The target was a STAS domain-containing protein from Streptomyces.

Target sequence: MNIITTLDGPTARISPRGEIDFDALPPLRAAADALPPQVTDVQWDLSHTPFMDIAGLHLLFGPGSGPRHRTTVTGLRDQPLWLLLTAADVNPAVFDLARLLPDVPPARFRPAAA

Starting antibody Fv, numbered sequentially along each chain: VH: QVQLQESGPGLVKPSETLSLTCTVSGFSVGLRLWHWVRQAPGKGLEWLGVIARLGVTLYNTPFTSRLTISVDTSKNQFSLKLSSVTAADTAVYYCARGLGGEFAHWGQGTLVTVSS VL: EIVLTQSPDFQSVTPKEKVTITCRASQSAGSNLHWYQQKPDQSPKLLIKHASTLHSGIPSRFSGSGSGTDFTLTINSLEAEDAATYYCQQSLMYPVTFGQGTKLEIK

Structure prediction before any mutation:
Amino acid sequence: MNIITTLDGPTARISPRGEIDFDALPPLRAAADALPPQVTDVQWDLSHTPFMDIAGLHLLFGPGSGPRHRTTVTGLRDQPLWLLLTAADVNPAVFDLARLLPDVPPARFRPAAA
Amino acid sequence: QVQLQESGPGLVKPSETLSLTCTVSGFSVGLRLWHWVRQAPGKGLEWLGVIARLGVTLYNTPFTSRLTISVDTSKNQFSLKLSSVTAADTAVYYCARGLGGEFAHWGQGTLVTVSS
Amino acid sequence: EIVLTQSPDFQSVTPKEKVTITCRASQSAGSNLHWYQQKPDQSPKLLIKHASTLHSGIPSRFSGSGSGTDFTLTINSLEAEDAATYYCQQSLMYPVTFGQGTKLEIK
Repeated sequence: MNIITTLDGPTARISPRGEIDFDALPPLRAAADALPPQVTDVQWDLSHTPFMDIAGLHLLFGPGSGPRHRTTVTGLRDQPLWLLLTAADVNPAVFDLARLLPDVPPARFRPAAA
Repeated sequence: QVQLQESGPGLVKPSETLSLTCTVSGFSVGLRLWHWVRQAPGKGLEWLGVIARLGVTLYNTPFTSRLTISVDTSKNQFSLKLSSVTAADTAVYYCARGLGGEFAHWGQGTLVTVSS
Repeated sequence: EIVLTQSPDFQSVTPKEKVTITCRASQSAGSNLHWYQQKPDQSPKLLIKHASTLHSGIPSRFSGSGSGTDFTLTINSLEAEDAATYYCQQSLMYPVTFGQGTKLEIK
């Protein structure tokens, strides 16, 4: 799997090319683990990932994401987005989209009028 | 307990925008997945798209350029706009609530006819 | 896109008999396949979720089975009120797709 990592201050962008399955997890986790200690934000650029299975959920939400990093995702294609939407709908506490998807337009949610 | 009801004009002229609203009662529209599904007369069911928490949307491939789904939490509603309609867009339009991907709650449906 | 093909398109059945409807997926849908009943001028009604789980309030004469590409809806001891069109729907893959429908009539 081809993986491109770029650094911008405290932010690392990790850009895999190809599908994310369980075979992709070890090299993707290794790329995140190799980041310098000053990196506090990891952005997964999935613009070249046309498909992911539940291995993608392990990558983005599992213990391998590390407690020192905030994890976000950009460039979601239709199938990976569908996976994330359905996972978050079933278990929103585990699959917190608000933290993961900062580039998503703000919801038009407003507090109910009193 | 959860109820969904579609509302909007039943007749739309060709090339104009079809606009529908689903009013949700008994549940917050800020939770779960909210879908639009349509059924042309005598035909099967066609999924149009979904709106999720935070306003994230996903549209079926044929509709990506014409469809907008939006939510108004202050009114507990979500809406559909379908631009540039033709006679092929004549259908009963359903709103539905999903859990993961099954649709346990449906509106009654509203017929929209596209005609001069 | 996962294409769902139901069989048969139409079936005329006698009350109290067993009815079997199949849904074949063009590629694996895992267990993310759901069954609906739709009567004329009504919205669809969820019967079976996740291939085999009976939805709350649905009579036990309805059951579902299968996984992967081959799924079956079974109605044991058909009732007159079961005359309707039945649809399968998959939710594993974008876009969400429905089968073409199976119409059941009572003899």

All structures and changes in binding described here were predicted by computation, and none was checked by measurement.

## Step 1: VH R32G

VH R32 in CDR-H1, which formed a salt bridge with target D89 and a hydrogen bond to its backbone, became glycine. The modelled interaction got weaker, and the starting design remained the running best. Glycine only grazed D89, while VH V56 lost target V104 and VH L58 lost target L85. In this design, the cost may have come from losing polar and hydrophobic contacts together.

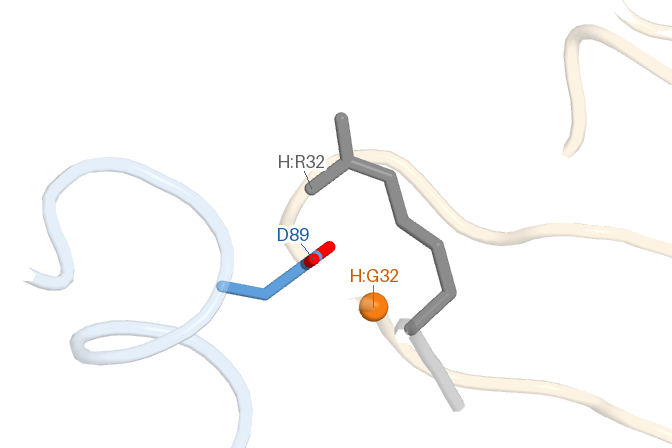
VH R32G beside target D89, with the old side chain gray, the new one orange and target residues blue. Only one of the repeated predictions is pictured each time, with dashes for its possible hydrogen bonds; the text counts only contacts that most of the models share.

## Step 2: VH V56I and VL Y94H

VH V56 in CDR-H2, which lay against target L81, L85 and V104, became isoleucine. VL Y94 in CDR-L3, which met target D78 and W82, became histidine. The pair was predicted to bind better and was carried forward. Both positions kept their partners, while VH A52 gained target L85 and VH L54 gained target L97. The larger isoleucine may have filled the hydrophobic patch better, but neither mutation was tested alone.

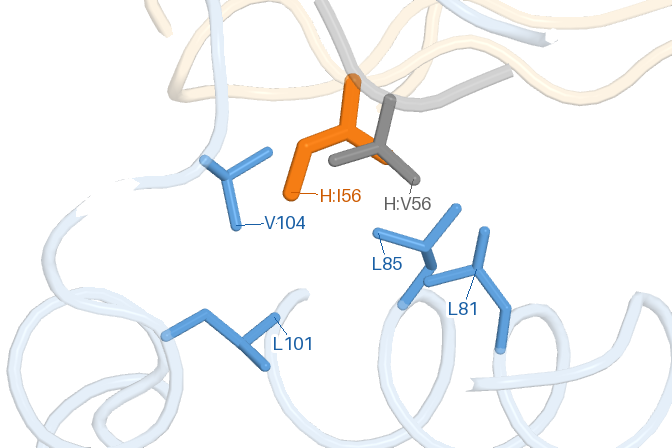
VH V56I with target L81, L85, L101 and V104.

## Step 3: VL V96P

Proline replaced VL V96, a CDR-L3 residue resting against target W82. Computed binding went up, and the mutation joined the running best. Proline kept that contact, framework residue VH W47 also reached W82, and VL M93 picked up target Q79. Proline restricts the backbone, so it may have held the loop in a shape that suited the tryptophan.

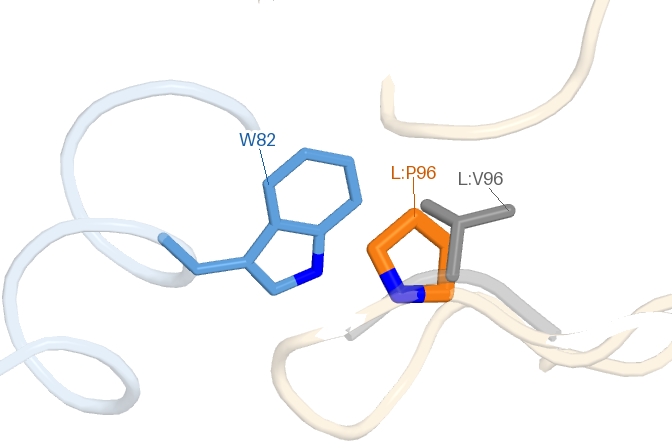
VL V96P next to target W82.

## Step 4: VH L31I

VH L31 in CDR-H1, which had no consistent contact with the target, was changed to isoleucine. The mutation was predicted to be harmless but brought no gain and was not kept. Isoleucine found no partner either, which probably explains why the different branching mattered little.

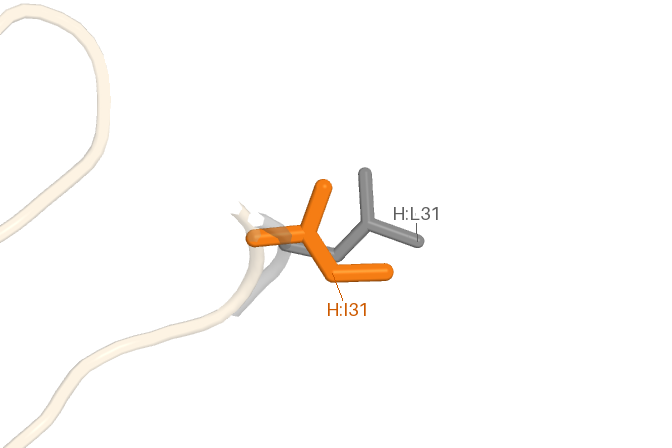
VH L31I, with no target residue near enough to be drawn.

## Step 5: VH R32N and VH G98V

Asparagine replaced VH R32, which bonded to both the side chain and backbone of target D89. Valine replaced VH G98 in CDR-H3, which only brushed that aspartate. Computed binding went down sharply, and both were discarded. Each new residue made only slight contact with D89. The antibody sat differently, with VH I56 reaching target F109 and VH L33 losing target T86. Lost polar bonds or crowding by valine could have contributed, but the effects were not separated.

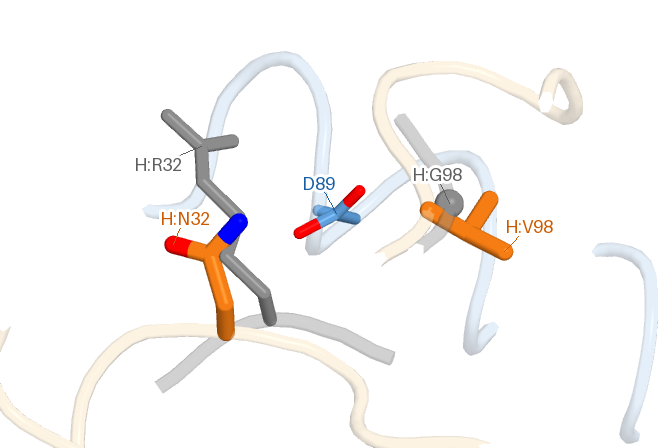
VH R32N and VH G98V around target D89.

## Step 6: VH I51L

VH I51 in CDR-H2, which made no lasting target contact, became leucine. The design was predicted to bind about equally well, so the running best stood. Leucine also stayed off the target, suggesting little direct role for this side chain. A contact appeared between VH Y59 and target R110, without evident benefit.

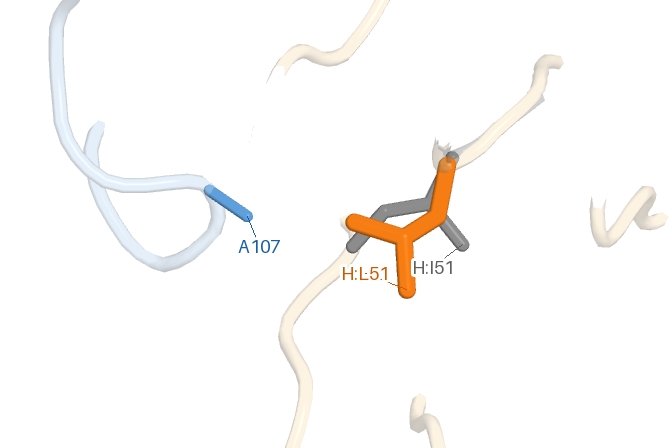
VH I51L near target A107.

## Step 7: VH L99E

VH L99 in CDR-H3, which skimmed target D89 and V90, became glutamate. The modelled interaction got stronger, making this the running best. Glutamate itself only grazed D89. VL L92 gained a backbone hydrogen bond to target Q79, and VH R32 traded its bond to the D89 backbone for packing against that residue. The direct contacts do not explain the gain, since glutamate and aspartate carry like charges. An indirect adjustment of the loops is plausible.

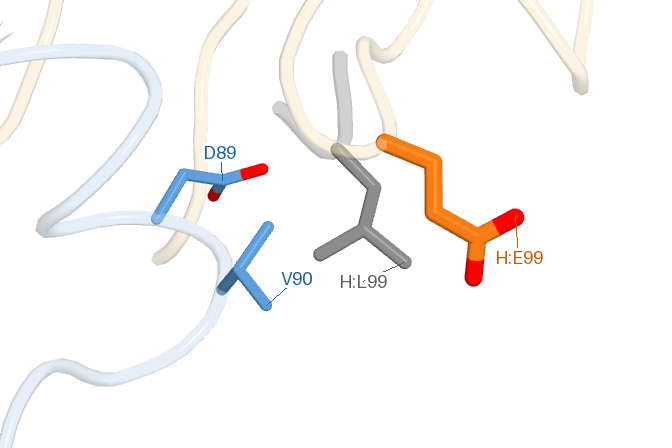
VH L99E with target D89 and V90.

## Step 8: VH G55Q

Glutamine replaced VH G55, a CDR-H2 residue with no regular partner on the target. Computed binding stayed about level, and glycine was retained. The added side chain formed no stable contact, so it probably had room but nothing useful to engage.

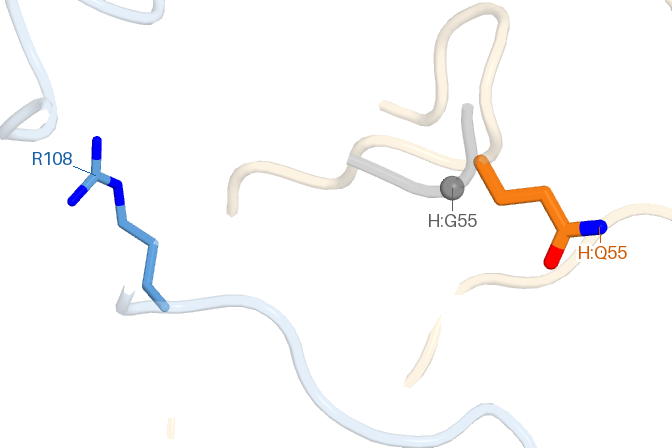
VH G55Q near target R108.

## Step 9: VH L54M and VL H94S

VH L54 in CDR-H2, which touched target A98, became methionine. VL H94, which lay against target D78, Q79 and W82, became serine. Together they were predicted to be harmless, though no improvement, and neither was kept. Methionine still met A98 and serine still met D78 and W82, but serine missed Q79 and VH L58 lost target L85. Both sites may tolerate some variety, unless opposing effects cancelled.

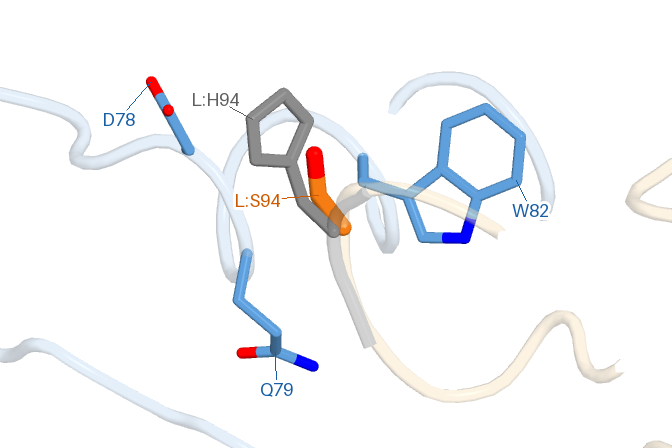
VL H94S with target D78, Q79 and W82.

## Step 10: VH E99T and VH G100A

VH E99, in light contact with target D89, became threonine. Its CDR-H3 neighbour VH G100, whose backbone hydrogen-bonded to D89, became alanine. The design was predicted to bind far worse and was dropped. Both new residues brushed target T86 and V90, and threonine also grazed D89, but the backbone bond was gone. VL L92 and VL H94 both lost target Q79. Even a methyl group may have disturbed a turn that needed glycine, although removing the glutamate could also have mattered.

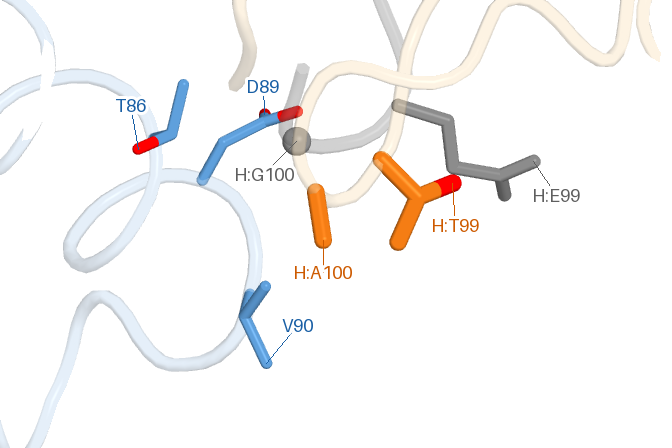
VH E99T and VH G100A with target T86, D89 and V90.

## Step 11: VH G100H

VH G100, with its backbone bond to target D89, was mutated alone to histidine. This was predicted to be harmful, and glycine stayed. Histidine leaned on target V90 and did not make the bond. The antibody moved on the target: VH I56 gained V104, VH L33 lost L85, and VL L92 lost its bond to Q79. The new packing apparently could not replace the close backbone approach that glycine allowed.

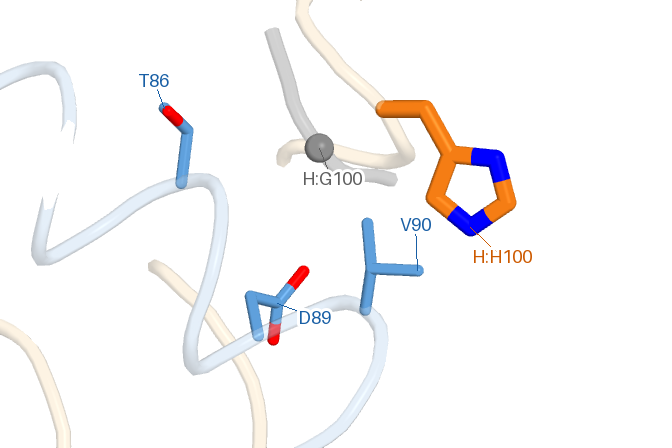
VH G100H with target T86, D89 and V90.

## Step 12: VH G100I and VL P96L

Isoleucine replaced VH G100, the backbone partner of target D89, and leucine replaced VL P96, which sat against target W82. The modelled interaction got weaker, leaving the running best unchanged. Isoleucine met target V90 without bonding to D89, while leucine kept W82. On the target helix, VH L33 exchanged L85 and T86 for W82, VH W47 lost W82, VH A52 gained L85, and VH R53 bonded to the A88 backbone. Loss of the glycine's bond was again a likely cause, with leucine's share unknown.

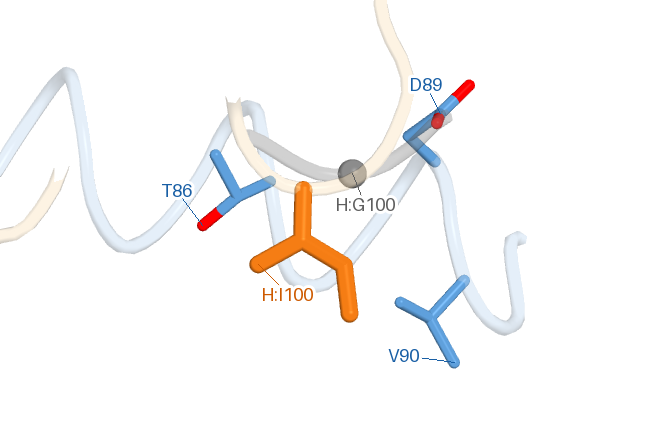
VH G100I with target T86, D89 and V90.

## Step 13: VH E99A and VL L92R

VH E99, which grazed target D89, became alanine. VL L92 in CDR-L3, whose backbone bonded to target Q79, became arginine. Computed binding went down steeply, and neither was kept. Alanine skimmed target D89 and V90, and arginine lay loosely near target F51, D53, Q79 and W82 without the backbone bond. VH R32 lost its salt bridge, although VH L33 gained a backbone bond to D89. Arginine may have fitted poorly, forming no salt bridge with D53, but the missing glutamate could equally have contributed.

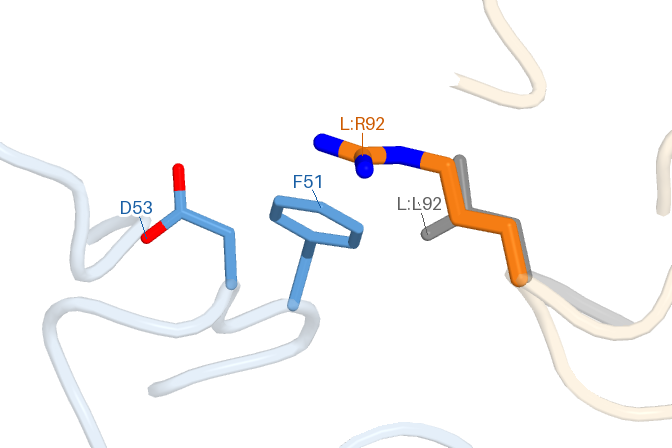
VL L92R near target F51 and D53.

## Step 14: VH G98I and VH E99D

VH G98 and VH E99, both in marginal contact with target D89, became isoleucine and aspartate respectively. The pair was predicted to be harmful and was set aside. Isoleucine reached target W82, aspartate had no lasting partner, and the antibody changed position. VH G100 lost its bond to D89, and VL L92 and VL H94 lost target Q79. Added bulk or the shorter acid may have reshaped CDR-H3, even with the charge preserved.

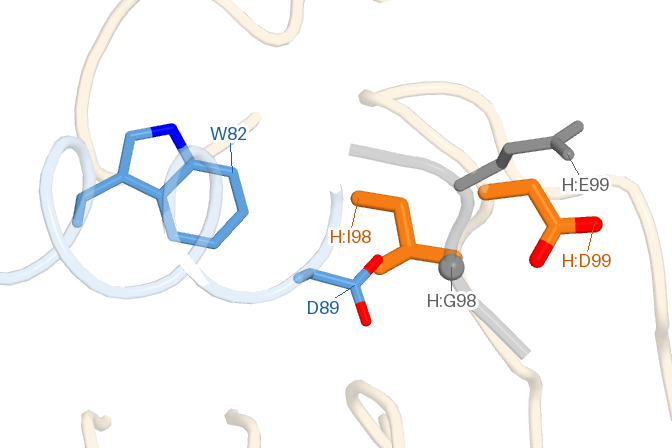
VH G98I and VH E99D with target W82 and D89.

## Step 15: VH R32G

VH R32, now resting against target D89 and still salt-bridged to it, was again changed to glycine. This time computed binding hardly moved, and arginine was retained. Glycine only brushed D89, and VH A52 gained target L85. Unlike in step 1, arginine had no bond to the D89 backbone to lose, and the hydrophobic contacts survived. Either difference might explain why the salt bridge seemed dispensable here.

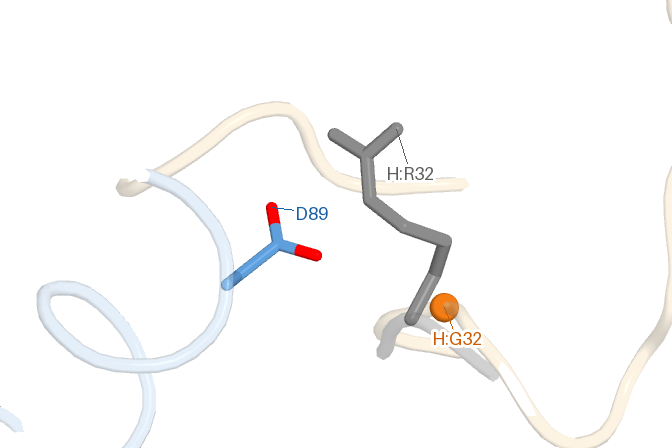
VH R32G beside target D89.

## Step 16: VH G55D

VH G55, still without a consistent target contact, became aspartate. The modelled interaction was about as strong as before, and the mutation was not adopted. Aspartate formed no lasting salt bridge with nearby target R108, probably remaining exposed to solvent. VL L92 lost its bond to target Q79, suggesting that this bond alone was not decisive.

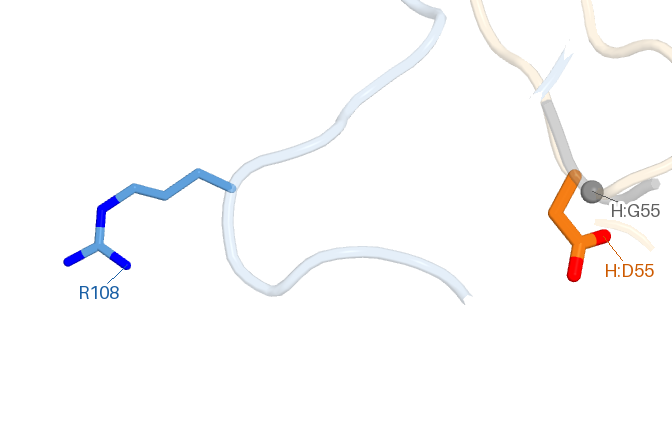
VH G55D near target R108.

## Step 17: VH L58Y

Tyrosine replaced VH L58 in CDR-H2, which nestled among target D78, L81, W82 and L85. The design was predicted to bind much worse, so leucine stayed. Tyrosine hydrogen-bonded to the D78 backbone and reached target F109, keeping the old partners except L85. The antibody was displaced, with VH L33 gaining a backbone bond to target D89 while VL L92 and VL H94 lost target Q79. The ring was probably too large for a site that suited leucine.

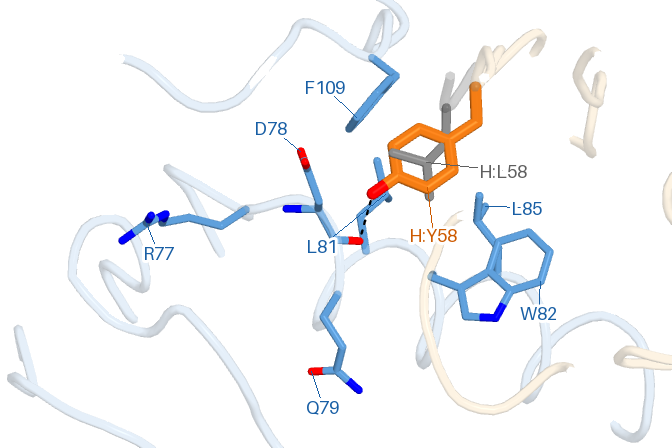
VH L58Y among target R77, D78, Q79, L81, W82, L85 and F109.

## The final design

The best design overall carried VH V56I, VH L99E, VL Y94H and VL V96P, and was predicted to bind far better than the start, with a confidently modelled interface.

Final sequence: VH: QVQLQESGPGLVKPSETLSLTCTVSGFSVGLRLWHWVRQAPGKGLEWLGVIARLGITLYNTPFTSRLTISVDTSKNQFSLKLSSVTAADTAVYYCARGEGGEFAHWGQGTLVTVSS VL: EIVLTQSPDFQSVTPKEKVTITCRASQSAGSNLHWYQQKPDQSPKLLIKHASTLHSGIPSRFSGSGSGTDFTLTINSLEAEDAATYYCQQSLMHPPTFGQGTKLEIK

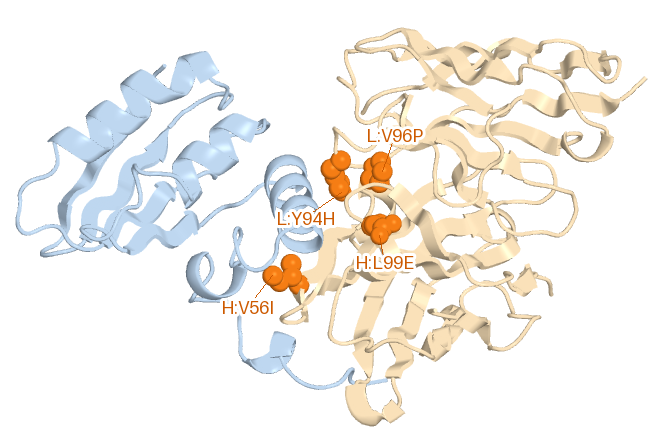
The whole final complex, with the target pale blue, the binder pale orange and side chains that differ from the start as orange spheres.

## What the predictions favored

The predictions favored a close hydrophobic fit along the target's helical stretch from D78 to V90. Aliphatic side chains suited this face: VH I56 and VH L58 covered target L81 and L85, and VH L33 met target L85, T86 and D89. Target W82 was surrounded by VH H35, VH W47, VH L58, VL H94 and VL P96, with a hydrogen bond from the VL S91 backbone. Proline was preferred to valine at VL 96, whereas VH I56 and VL H94 were predicted to be helpful as a pair.

At the polar ends, the models favored backbone bonds from VH G100 to target D89 and, less critically, from VL L92 to target Q79. Glutamate did best at VH 99, apparently indirectly, while the value of VH R32 depended on the rest of the design. The mutations tried at VH 31, 51 and 55 made little difference.

The predictions argued against tyrosine at VH 58 and against replacing VH G100. Branched residues at VH 98 and arginine at VL 92 also looked unfavorable, though they were tried only in pairs. Extra contacts were not worth moving the antibody on this helix, as every such move came with weaker computed binding.